# Shaping an antibody interface against a DUF768 protein

The target is a DUF768 domain-containing protein from Bradyrhizobium, possibly a single domain of it. Its site is mostly helical and combines aromatic and aliphatic side chains with polar and acidic ones.

Target sequence: MKLASDWERGLVIQFATWFIKQHDLKLEDQSTPALAAEFAAEMCEQVDCAINVEAPSREEVERWVREEISDLQMEEWDQLGRPL

Starting antibody Fv: VH: QVQLVQSGAEVKKPGASVKVSCKASGYTYTYSLIGWFRQAPGQGLEWIGDIDLSSGDTNYNEIFKGKATMTADTSTNTAYMELSSLRSEDTAVYYCSRMSGYFPGKYWGQGTLVTVSS VL: DIQMTQRPDSLSASVGDRVTMSCKSSQSLKYPGIDELFLTWYQQKPGQPPKLLIYWDSTRASGVPDRFSGSGSGTDFTFTISSLQPEDIATYYCQNTFSPHRTFGQGTKVEIK

The predicted pose of the binder on its target:
């Protein structure tokens, strides 16, 4: 069973931004997107395994995370209530 | 600054249709998911569905399938929601919201009142 | 679908009072490996869209006064206003941000005595 794509992307973004905040990662650091994406992909796989659904590809997860980081930097403050 | 501006209030008769617009401005994002919600007078919020402005991909609350149709115009960064076969129970304020990837509802339109009466 | 139930439906309190309300979900809103629960609190005044106050069950959004706080465990969530102010008269909603069906509680209306 495959979940709706807007939920999958929303979930990936929630996991990635949580990881960034939890580890105090900087949005401008070159390593941040890959680290956050790896965590988000692993979390999505755990959720999908637990509810018997198909996880997004790790490539798709990384693309979504990089796009979100870029969008957050454009806002001059993040969706988590802090200036970038 | 991100802004969502909705079309004006509508008064409709039962059986008619209405199309509400939600224009997003103040940003050029690669991902822009717009959620639609309704709130009947004195009642709580109810999710209708989401649409990705860039792809037109939609996801509906099952109870609104057949009632609501969401579309997007990428060139104007505008989401639309059409409600068909209106009934008095459809009288509500309809909101659009830009869904954050980690929580919906930080940015909201001002609301569009749709009144259905004979 | 995850159902969200709020209590009480309404409450009346004096300025300066500590106000507490609850939200209960029909399923856990916890993901393994993440301590925070995926629940959001909004404030809504008549004629206005909802305003985000708290996300991840306890994290305050930017610009939200310290008197607003949230906490929870699995399925039971609490929202607290430590010292009620006149401008806090509103209806407060919890929302499930755990699953694709964006469900809200029915709301708790807060009034001044």
């Amino acid at each position: 069973m495959k979940l709706a794509s807007d939920w999958e992307r929303g979930l990936v973004i929630q996991f990635a931004t949580w990881f960034i905040k939890q580890h105090d990662l900087k949005l401008e650091d070159q390593s941040t997107p890959a680290l956050a994406a790896e965590f988000a992909a692993e979390m999505c796989e755990q959720v999908d395994c637990a509810i018997n659904v198909e996880a997004p590809s790790r490539e798709e997860v990384e693309r979504w995370v990089r796009e979100e980081i870029s969008d957050l930097q454009m806002e001059e403050w993040d969706q988590l209530g802090r200036p970038l | 600054q991100v802004q969502l501006v909705q079309s004006g209030a509508e008064v409709k008769k039962p059986g008619a249709s209405v199309k509400v617009s939600c224009k997003a401005s103040g940003y050029t994002y690669t991902y822009s998911l717009i959620g639609w919600f309704r709130q009947a007078p004195g009642q709580g919020l109810e999710w209708i569905g989401d649409i990705d402005l860039s792809s037109g991909d939609t996801n509906y609350n099952e109870i609104f399938k057949g009632k609501a149709t969401m579309t997007a115009d990428t060139s104007t960064n505008t989401a639309y929601m059409e409600l068909s076969s209106l009934r008095s129970e459809d009288t509500a304020v309809y909101y659009c919201s830009r869904m954050s990837g980690y929580f919906p509802g930080k940015y909201w339109g001002q609301g569009t009142l749709v009144t259905v009466s004979s | 679908d995850i159902q969200m139930t709020q209590r009480p439906d309404s409450l009346s309190a004096s300025v300066g009072d500590r106000v507490t309300m609850s939200c209960k979900s029909s399923q856990s809103l916890k993901y393994p490996g993440i301590d925070e629960l995926f629940l959001t609190w909004y404030q809504q005044k008549p004629g206005q869209p909802p305003k985000l106050l708290i996300y991840w069950d306890s994290t305050r959004a930017s610009g939200v006064p310290d008197r607003f706080s949230g906490s929870g465990s699995g399925t039971d969530f609490t929202f607290t206003i430590s010292s009620l102010q006149p401008e806090d008269i509103a209806t407060y909603y919890c929302q499930n941000t755990f699953s694709p069906h964006r469900t809200f509680g029915q709301g708790t209306k807060v009034e001044i005595k």

All binding effects described here are estimated from computed structures, and none has been tested by experiment. The prefixes H: and L: mark the antibody's heavy and light chains, each numbered sequentially; unprefixed residues belong to the target. Each candidate is made from and compared with the working design, the best so far.

At the start, light-chain loops cover target Leu11, Phe15 and Trp18, while heavy-chain loops reach Arg9, Thr17, Glu67 and Glu75.

## The first and third loops of each chain

L:p.Thr97Gln + L:p.Pro100Ile leaves predicted binding about the same. Isoleucine rests against target Trp7 as proline does. Glutamine only grazes Gln14, giving up the backbone hydrogen bond made by threonine, so that bond may be dispensable here. The starting design stays.

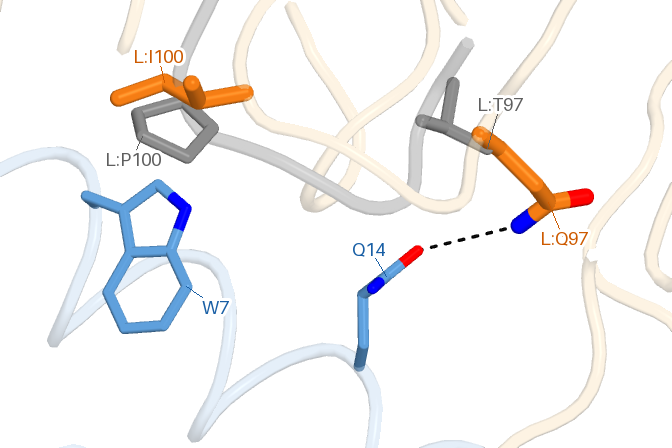
L:p.Thr97Gln + L:p.Pro100Ile beside target Trp7 and Gln14, with old side chains gray, new ones orange and target residues blue. These views use one predicted model apiece and draw its polar contacts as dashes; the discussion ignores those that don't recur across predictions.

With H:p.Tyr31Gly + H:p.Tyr102Arg, predicted affinity falls. H:Tyr31 originally lies against target Arg9 and Ile13, and H:Tyr102 against Gln14 and Thr17. The candidate cannot be placed reliably, so its contacts are unknown, but removing two broad aromatic surfaces is a plausible cost.

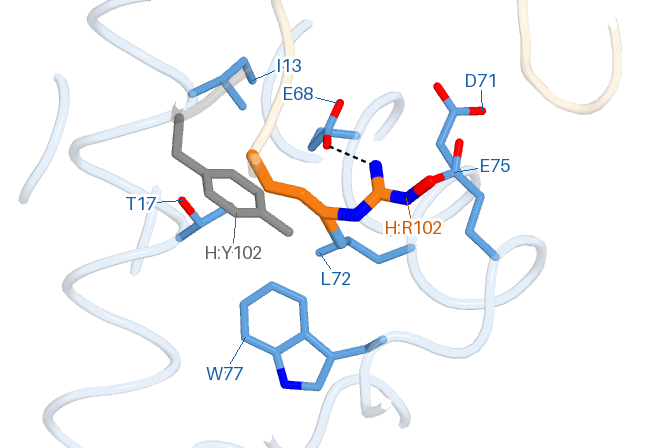
H:p.Tyr102Arg among target residues including Ile13, Thr17, Glu68 and Leu72.

L:p.Ile34Trp + L:p.Ser99Leu is less likely to bind, by the model. L:Ile34 fits against the hydrophobic target residues Phe15, Trp18 and Met43, whereas L:Ser99 just brushes Trp7. No dependable arrangement emerges for the candidate. Tryptophan may be too bulky for the isoleucine's place, though the leucine could also contribute.

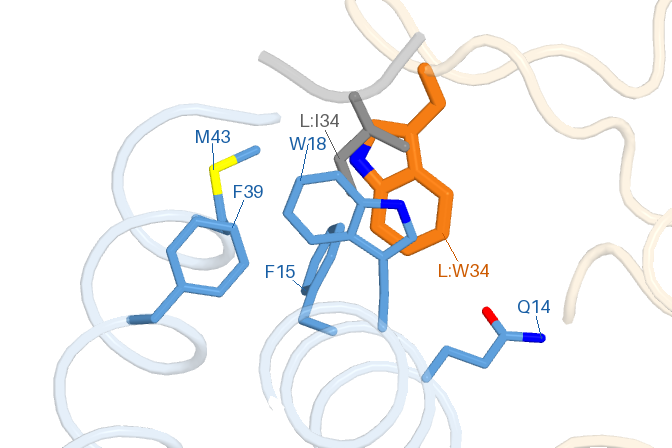
L:p.Ile34Trp beside target Phe15, Trp18, Phe39 and Met43.

## The margins of the interface and neighboring loops

The predicted effect of H:p.Leu33Arg + L:p.Phe98Trp is neutral. Neither residue at H:33 holds a lasting target contact, and the larger ring at L:98 trades a glancing touch on Trp7 for one on Gln14. Elsewhere, H:Asp57 meets Asp6 while L:Thr97 loses its bond to Gln14. Neither replacement is kept.

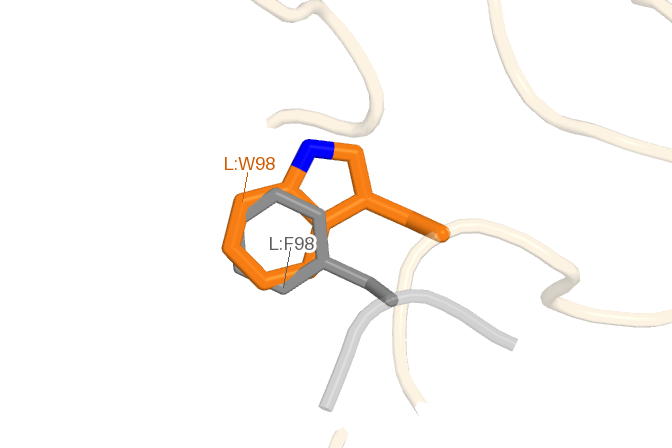
L:p.Phe98Trp, with no target residue near enough to be drawn.

H:p.Asp50Glu + L:p.Ser62Tyr makes little difference to predicted affinity. The longer acid still finds no stable partner, and tyrosine loses the serine's faint contact with target Gly81. Again H:Asp57 meets Asp6 and the L:Thr97 bond disappears. Added size seems to offer little when it does not engage the target.

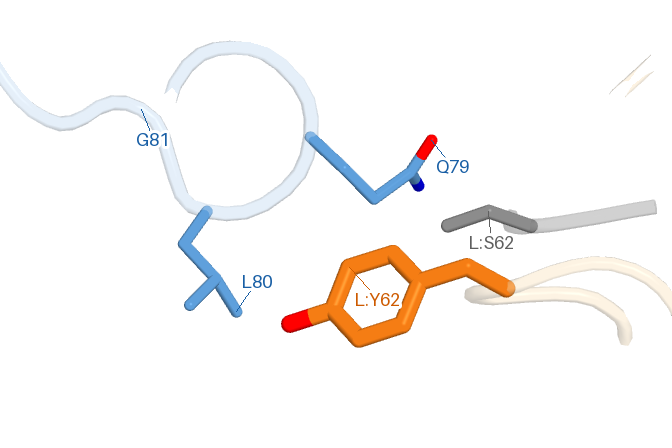
L:p.Ser62Tyr near target Gln79, Leu80 and Gly81.

For H:p.Tyr31Lys + L:p.Pro32Gly, predicted binding is weaker. The modeled placement is too uncertain to supply new contacts. Lysine puts a positive charge where a ring lay against target Arg9, which may be unfavorable. L:Pro32 hardly reaches Met43, but glycine there could loosen the loop. The starting sequence remains the working design.

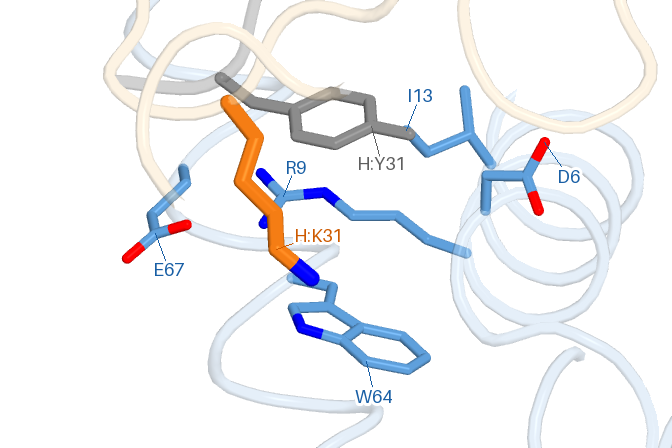
H:p.Tyr31Lys overlaid on the earlier design's pose, near target Asp6, Arg9 and Ile13.

## Around target Asp6, Gln14 and Gln79

With H:p.Asp52Asn + H:p.Ser100Gly, predicted affinity rises sharply. H:Asp52 has no lasting target contact, whereas asparagine sits against Asp6 and hydrogen-bonds to it. An amide can donate a hydrogen bond to a carboxylate that another acid would repel. Position H:100 stays out of steady contact, though glycine may let its loop bend differently.

The antibody also shifts on the target. H:Tyr31 moves from Ile13 to Asp6, H:Tyr29 exchanges packing on Glu75 for a hydrogen bond to Glu76, and the backbone bond to Gln14 passes from L:Thr97 to H:Gly101. Neither replacement can be credited alone, and both enter the working design.

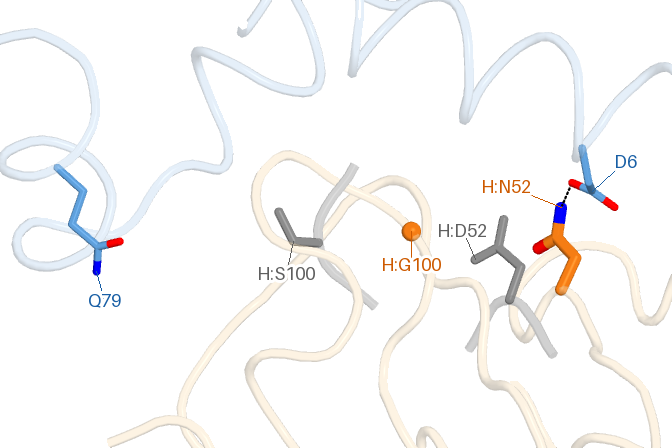
H:p.Asp52Asn + H:p.Ser100Gly with target Asp6 and Gln79.

H:p.Tyr102Met + L:p.Ser62Arg gives stronger predicted binding. In the shifted complex, H:Tyr102 touches target Ile13, Thr17, Glu68, Ile69, Leu72 and Leu80. Flexible, nonpolar methionine retains Thr17, Glu68 and Leu72, and its backbone bonds to Gln14. At L:62, serine simply rests on Gln79; arginine adds a backbone hydrogen bond there and reaches Asp78 to form a salt bridge.

H:Lys106 also gains contact with Glu75 and Glu76, and L:Phe38 with Leu11, while L:Trp56 leaves Lys21. Better charge pairing may contribute, but the two effects are not separated. Both replacements are carried forward.

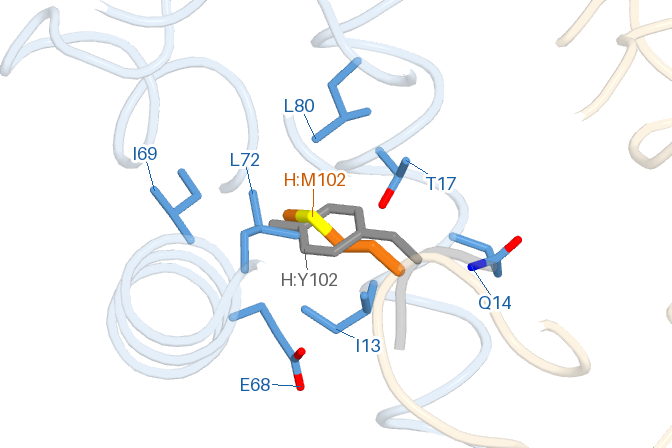
H:p.Tyr102Met among target residues including Gln14, Thr17, Glu68 and Leu72.

## The light-chain face and the adjoining heavy loop

The predicted effect of L:p.Phe38Gly + L:p.Tyr55Leu is strongly negative. L:Phe38 covers target Leu11, Gln14 and Phe15, and the framework residue L:Tyr55 both touches and hydrogen-bonds to Gln79. Glycine has no side chain to fill that space, and leucine has no hydroxyl. These losses probably matter, although the candidate yields no trustworthy complex to inspect.

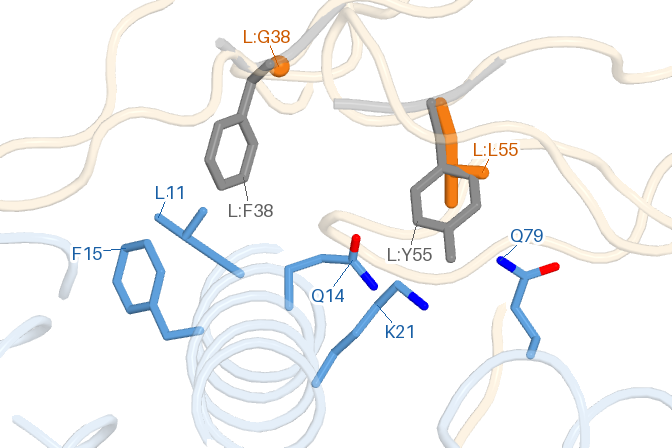
L:p.Phe38Gly + L:p.Tyr55Leu overlaid on the earlier design's pose, near target Leu11, Gln14, Phe15 and Gln79.

Under L:p.Trp56Ser + L:p.Arg62Ile, predicted affinity falls. Tryptophan bonds to target Gln14 and lies against Thr17 and Trp18, none of which the small serine maintains. Isoleucine preserves the packing on Asp78 and Gln79 and the backbone bond, but cannot form the salt bridge. The H:Met102 bond to Gln14 goes too, suggesting that the disturbance spreads across chains.

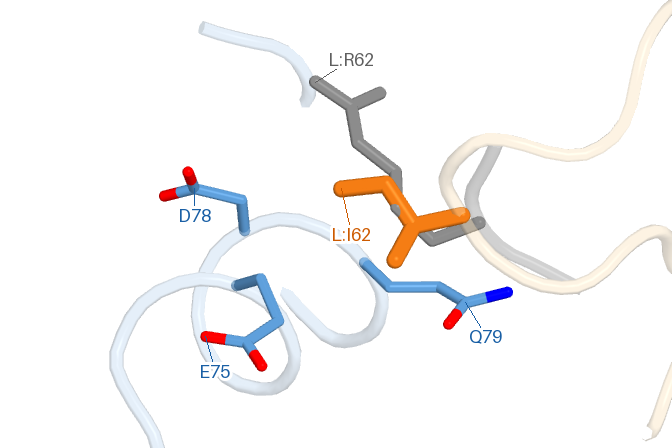
L:p.Arg62Ile beside target Glu75, Asp78 and Gln79.

H:p.Gly101Ser + L:p.Ile34Leu is much less likely to bind, by the model. Serine keeps the backbone bond to target Gln14, and leucine keeps Phe15, Trp18 and Met43, losing only Phe39. Yet the antibody shifts, breaking the L:Tyr55 hydrogen bond to Gln79 and the L:Arg62 salt bridge. Even conservative changes in shape can apparently disrupt contacts elsewhere.

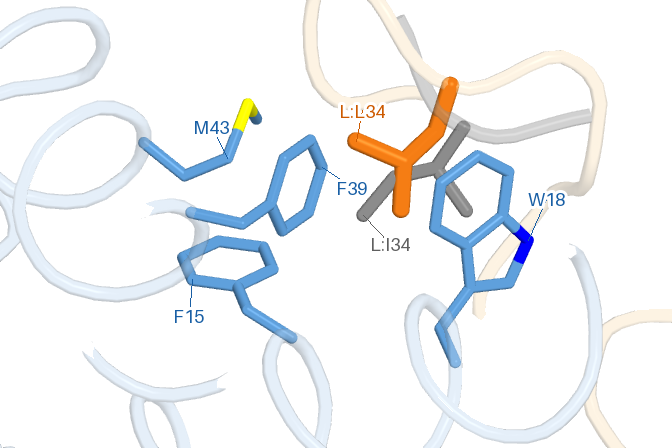
L:p.Ile34Leu with target Phe15, Trp18, Phe39 and Met43.

## The heavy-chain loops and their polar partners

H:p.Tyr31Lys + L:p.Tyr55Ser makes predicted binding far weaker. H:Tyr31 bonds to target Asp6 and lies against Asp6 and Arg9, while lysine only skims Arg9 and Glu67. Serine at L:55 loses hold of Gln79. A new salt bridge from L:Glu36 to Lys21 evidently does not compensate for two tyrosines that each combine packing with hydrogen bonding.

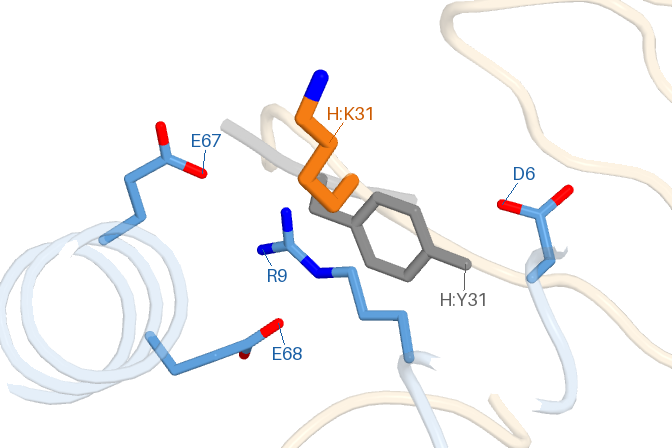
H:p.Tyr31Lys near target Asp6, Arg9, Glu67 and Glu68.

With H:p.Asn52Ser + H:p.Gly101Phe, predicted affinity falls steeply. The original residues bond to target Asp6 and Gln14 respectively, and the candidate has no reliable placement. Serine may be too short to reach Asp6, and a phenyl ring may crowd a spot where the backbone approaches the target closely.

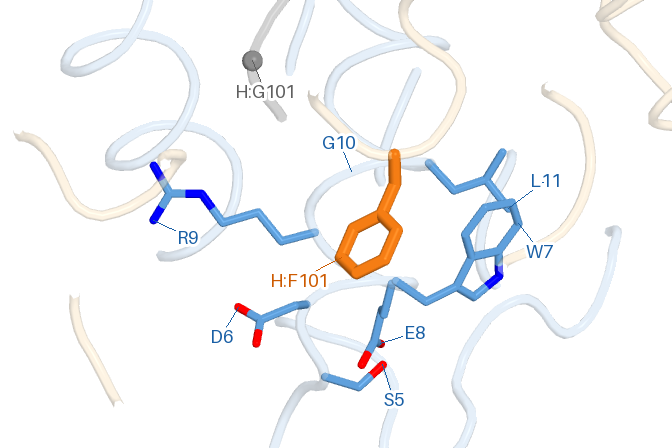
H:p.Gly101Phe overlaid on the earlier design's pose, beside target Ser5 through Leu11.

H:p.Thr30Asn + H:p.Arg98His has a large negative predicted effect. Threonine touches target Glu67 and bonds to Asp71 through both backbone and side chain; asparagine scarcely reaches Asp71. Histidine, shorter than arginine and usually neutral, loses the salt bridge to Glu68. Neighboring residues find new contacts, but these seem a poor substitute for direct pairing with the two acids.

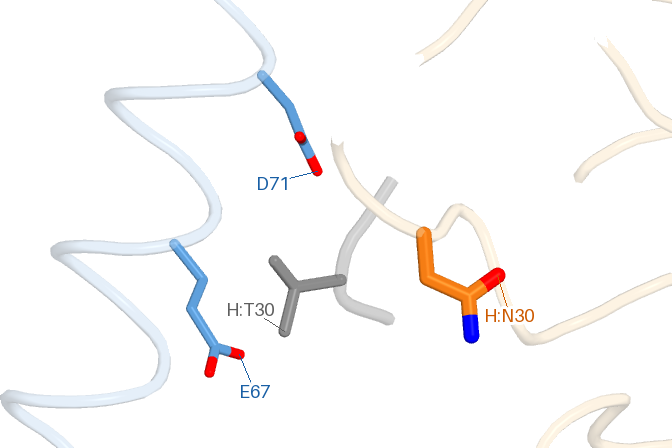
H:p.Thr30Asn beside target Glu67 and Asp71.

## The Trp18 edge and the acidic stretch

Predicted binding is essentially unchanged by L:p.Asp35Glu + L:p.Glu36Val. Either acid at L:35 only brushes target Trp18. Valine settles against that ring more fully than glutamate does, as suits a nonpolar side chain, but L:Phe38 loses Leu11. The gain and loss may cancel, and the working design stays.

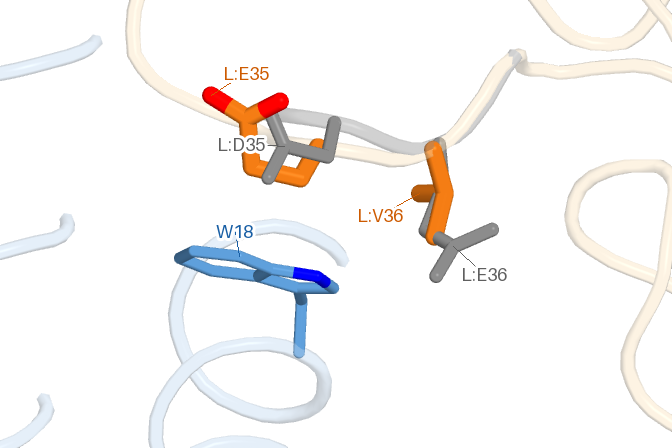
L:p.Asp35Glu + L:p.Glu36Val next to target Trp18.

For H:p.Met102Asn + L:p.Arg62Ser, predicted binding is much weaker. Asparagine keeps target Leu72 and forms hydrogen bonds to Glu68, but gives up Thr17 and the backbone bond to Gln14. Serine retains just a faint touch on Asp78, without the salt bridge or the Gln79 bond. New hydrogen bonds need not repay lost packing and charge pairing, perhaps because polar groups must shed water to make them.

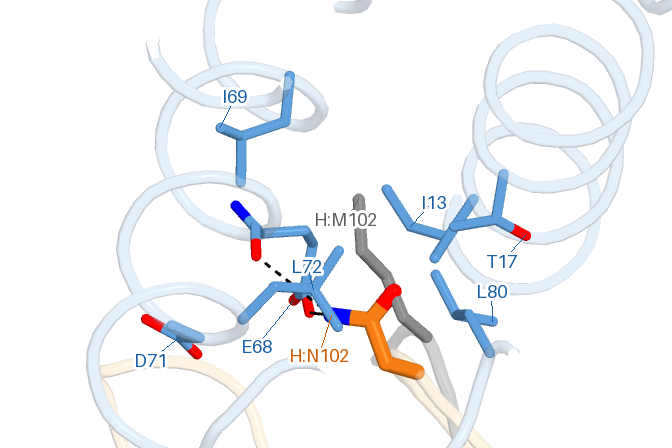
H:p.Met102Asn among target residues including Thr17, Glu68 and Leu72.

H:p.Tyr27Arg + L:p.Tyr31Phe is less likely to bind, according to the model. H:Tyr27 barely reaches target Gln73, whereas arginine lies against Asp71 and Gln73 and bonds to the Asp71 backbone. Phenylalanine preserves the contacts with Leu11, Phe15 and Val47. These local contacts do not explain the decline. The cost may lie elsewhere, as H:Val2 and H:Tyr29 leave Gln73 and H:Tyr31 loses its bond to Asp6.

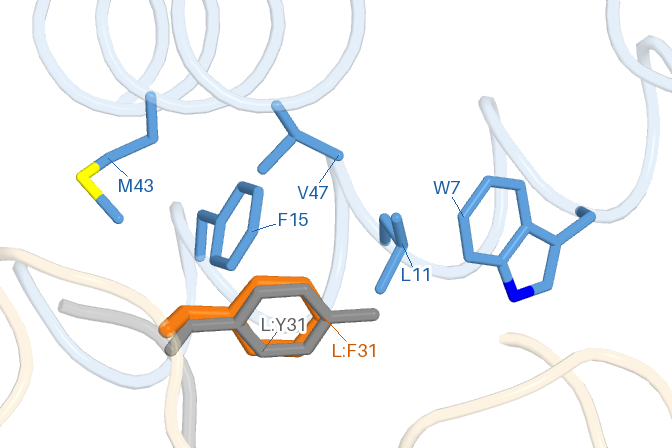
L:p.Tyr31Phe near target Leu11, Phe15 and Val47.

## The interface as a whole

The best design carries H:p.Asp52Asn + H:p.Ser100Gly + H:p.Tyr102Met + L:p.Ser62Arg. Its predicted binding is far stronger than that of the starting antibody, and its interface is modeled with moderate confidence.

Final sequence: VH: QVQLVQSGAEVKKPGASVKVSCKASGYTYTYSLIGWFRQAPGQGLEWIGDINLSSGDTNYNEIFKGKATMTADTSTNTAYMELSSLRSEDTAVYYCSRMGGMFPGKYWGQGTLVTVSS VL: DIQMTQRPDSLSASVGDRVTMSCKSSQSLKYPGIDELFLTWYQQKPGQPPKLLIYWDSTRARGVPDRFSGSGSGTDFTFTISSLQPEDIATYYCQNTFSPHRTFGQGTKVEIK

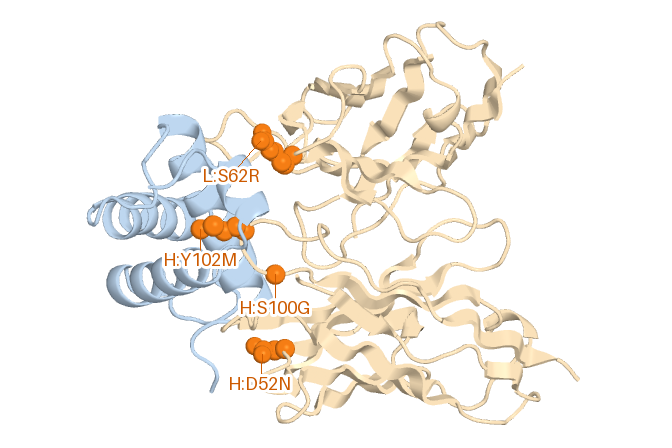
The whole final complex, with the target pale blue, the antibody pale orange and side chains that differ from the start as orange spheres.

The predictions favor fitted hydrophobic and aromatic side chains over target Leu11, Phe15, Trp18 and Met43, supplied by L:Tyr31, L:Ile34, L:Phe38 and L:Trp56. In the third heavy loop they favor glycines at H:100 and H:101 and a flexible, nonpolar methionine at H:102, with the backbone bonding to Gln14.

The target's polar surface is best matched by hydrogen-bond donors and well-placed positive charges: H:Asn52 and H:Tyr31 at Asp6, H:Thr30 at Asp71, L:Tyr55 at Gln79, H:Arg98 at Glu68 and L:Arg62 at Asp78.

The predictions disfavor trading contacting aromatics for small or charged residues, enlarging H:Gly101, reshaping L:Ile34 and removing the salt bridges. Extra bulk or positive charge without a suitable partner brings no predicted gain. Because all replacements come in pairs, each preference at a single position remains an inference.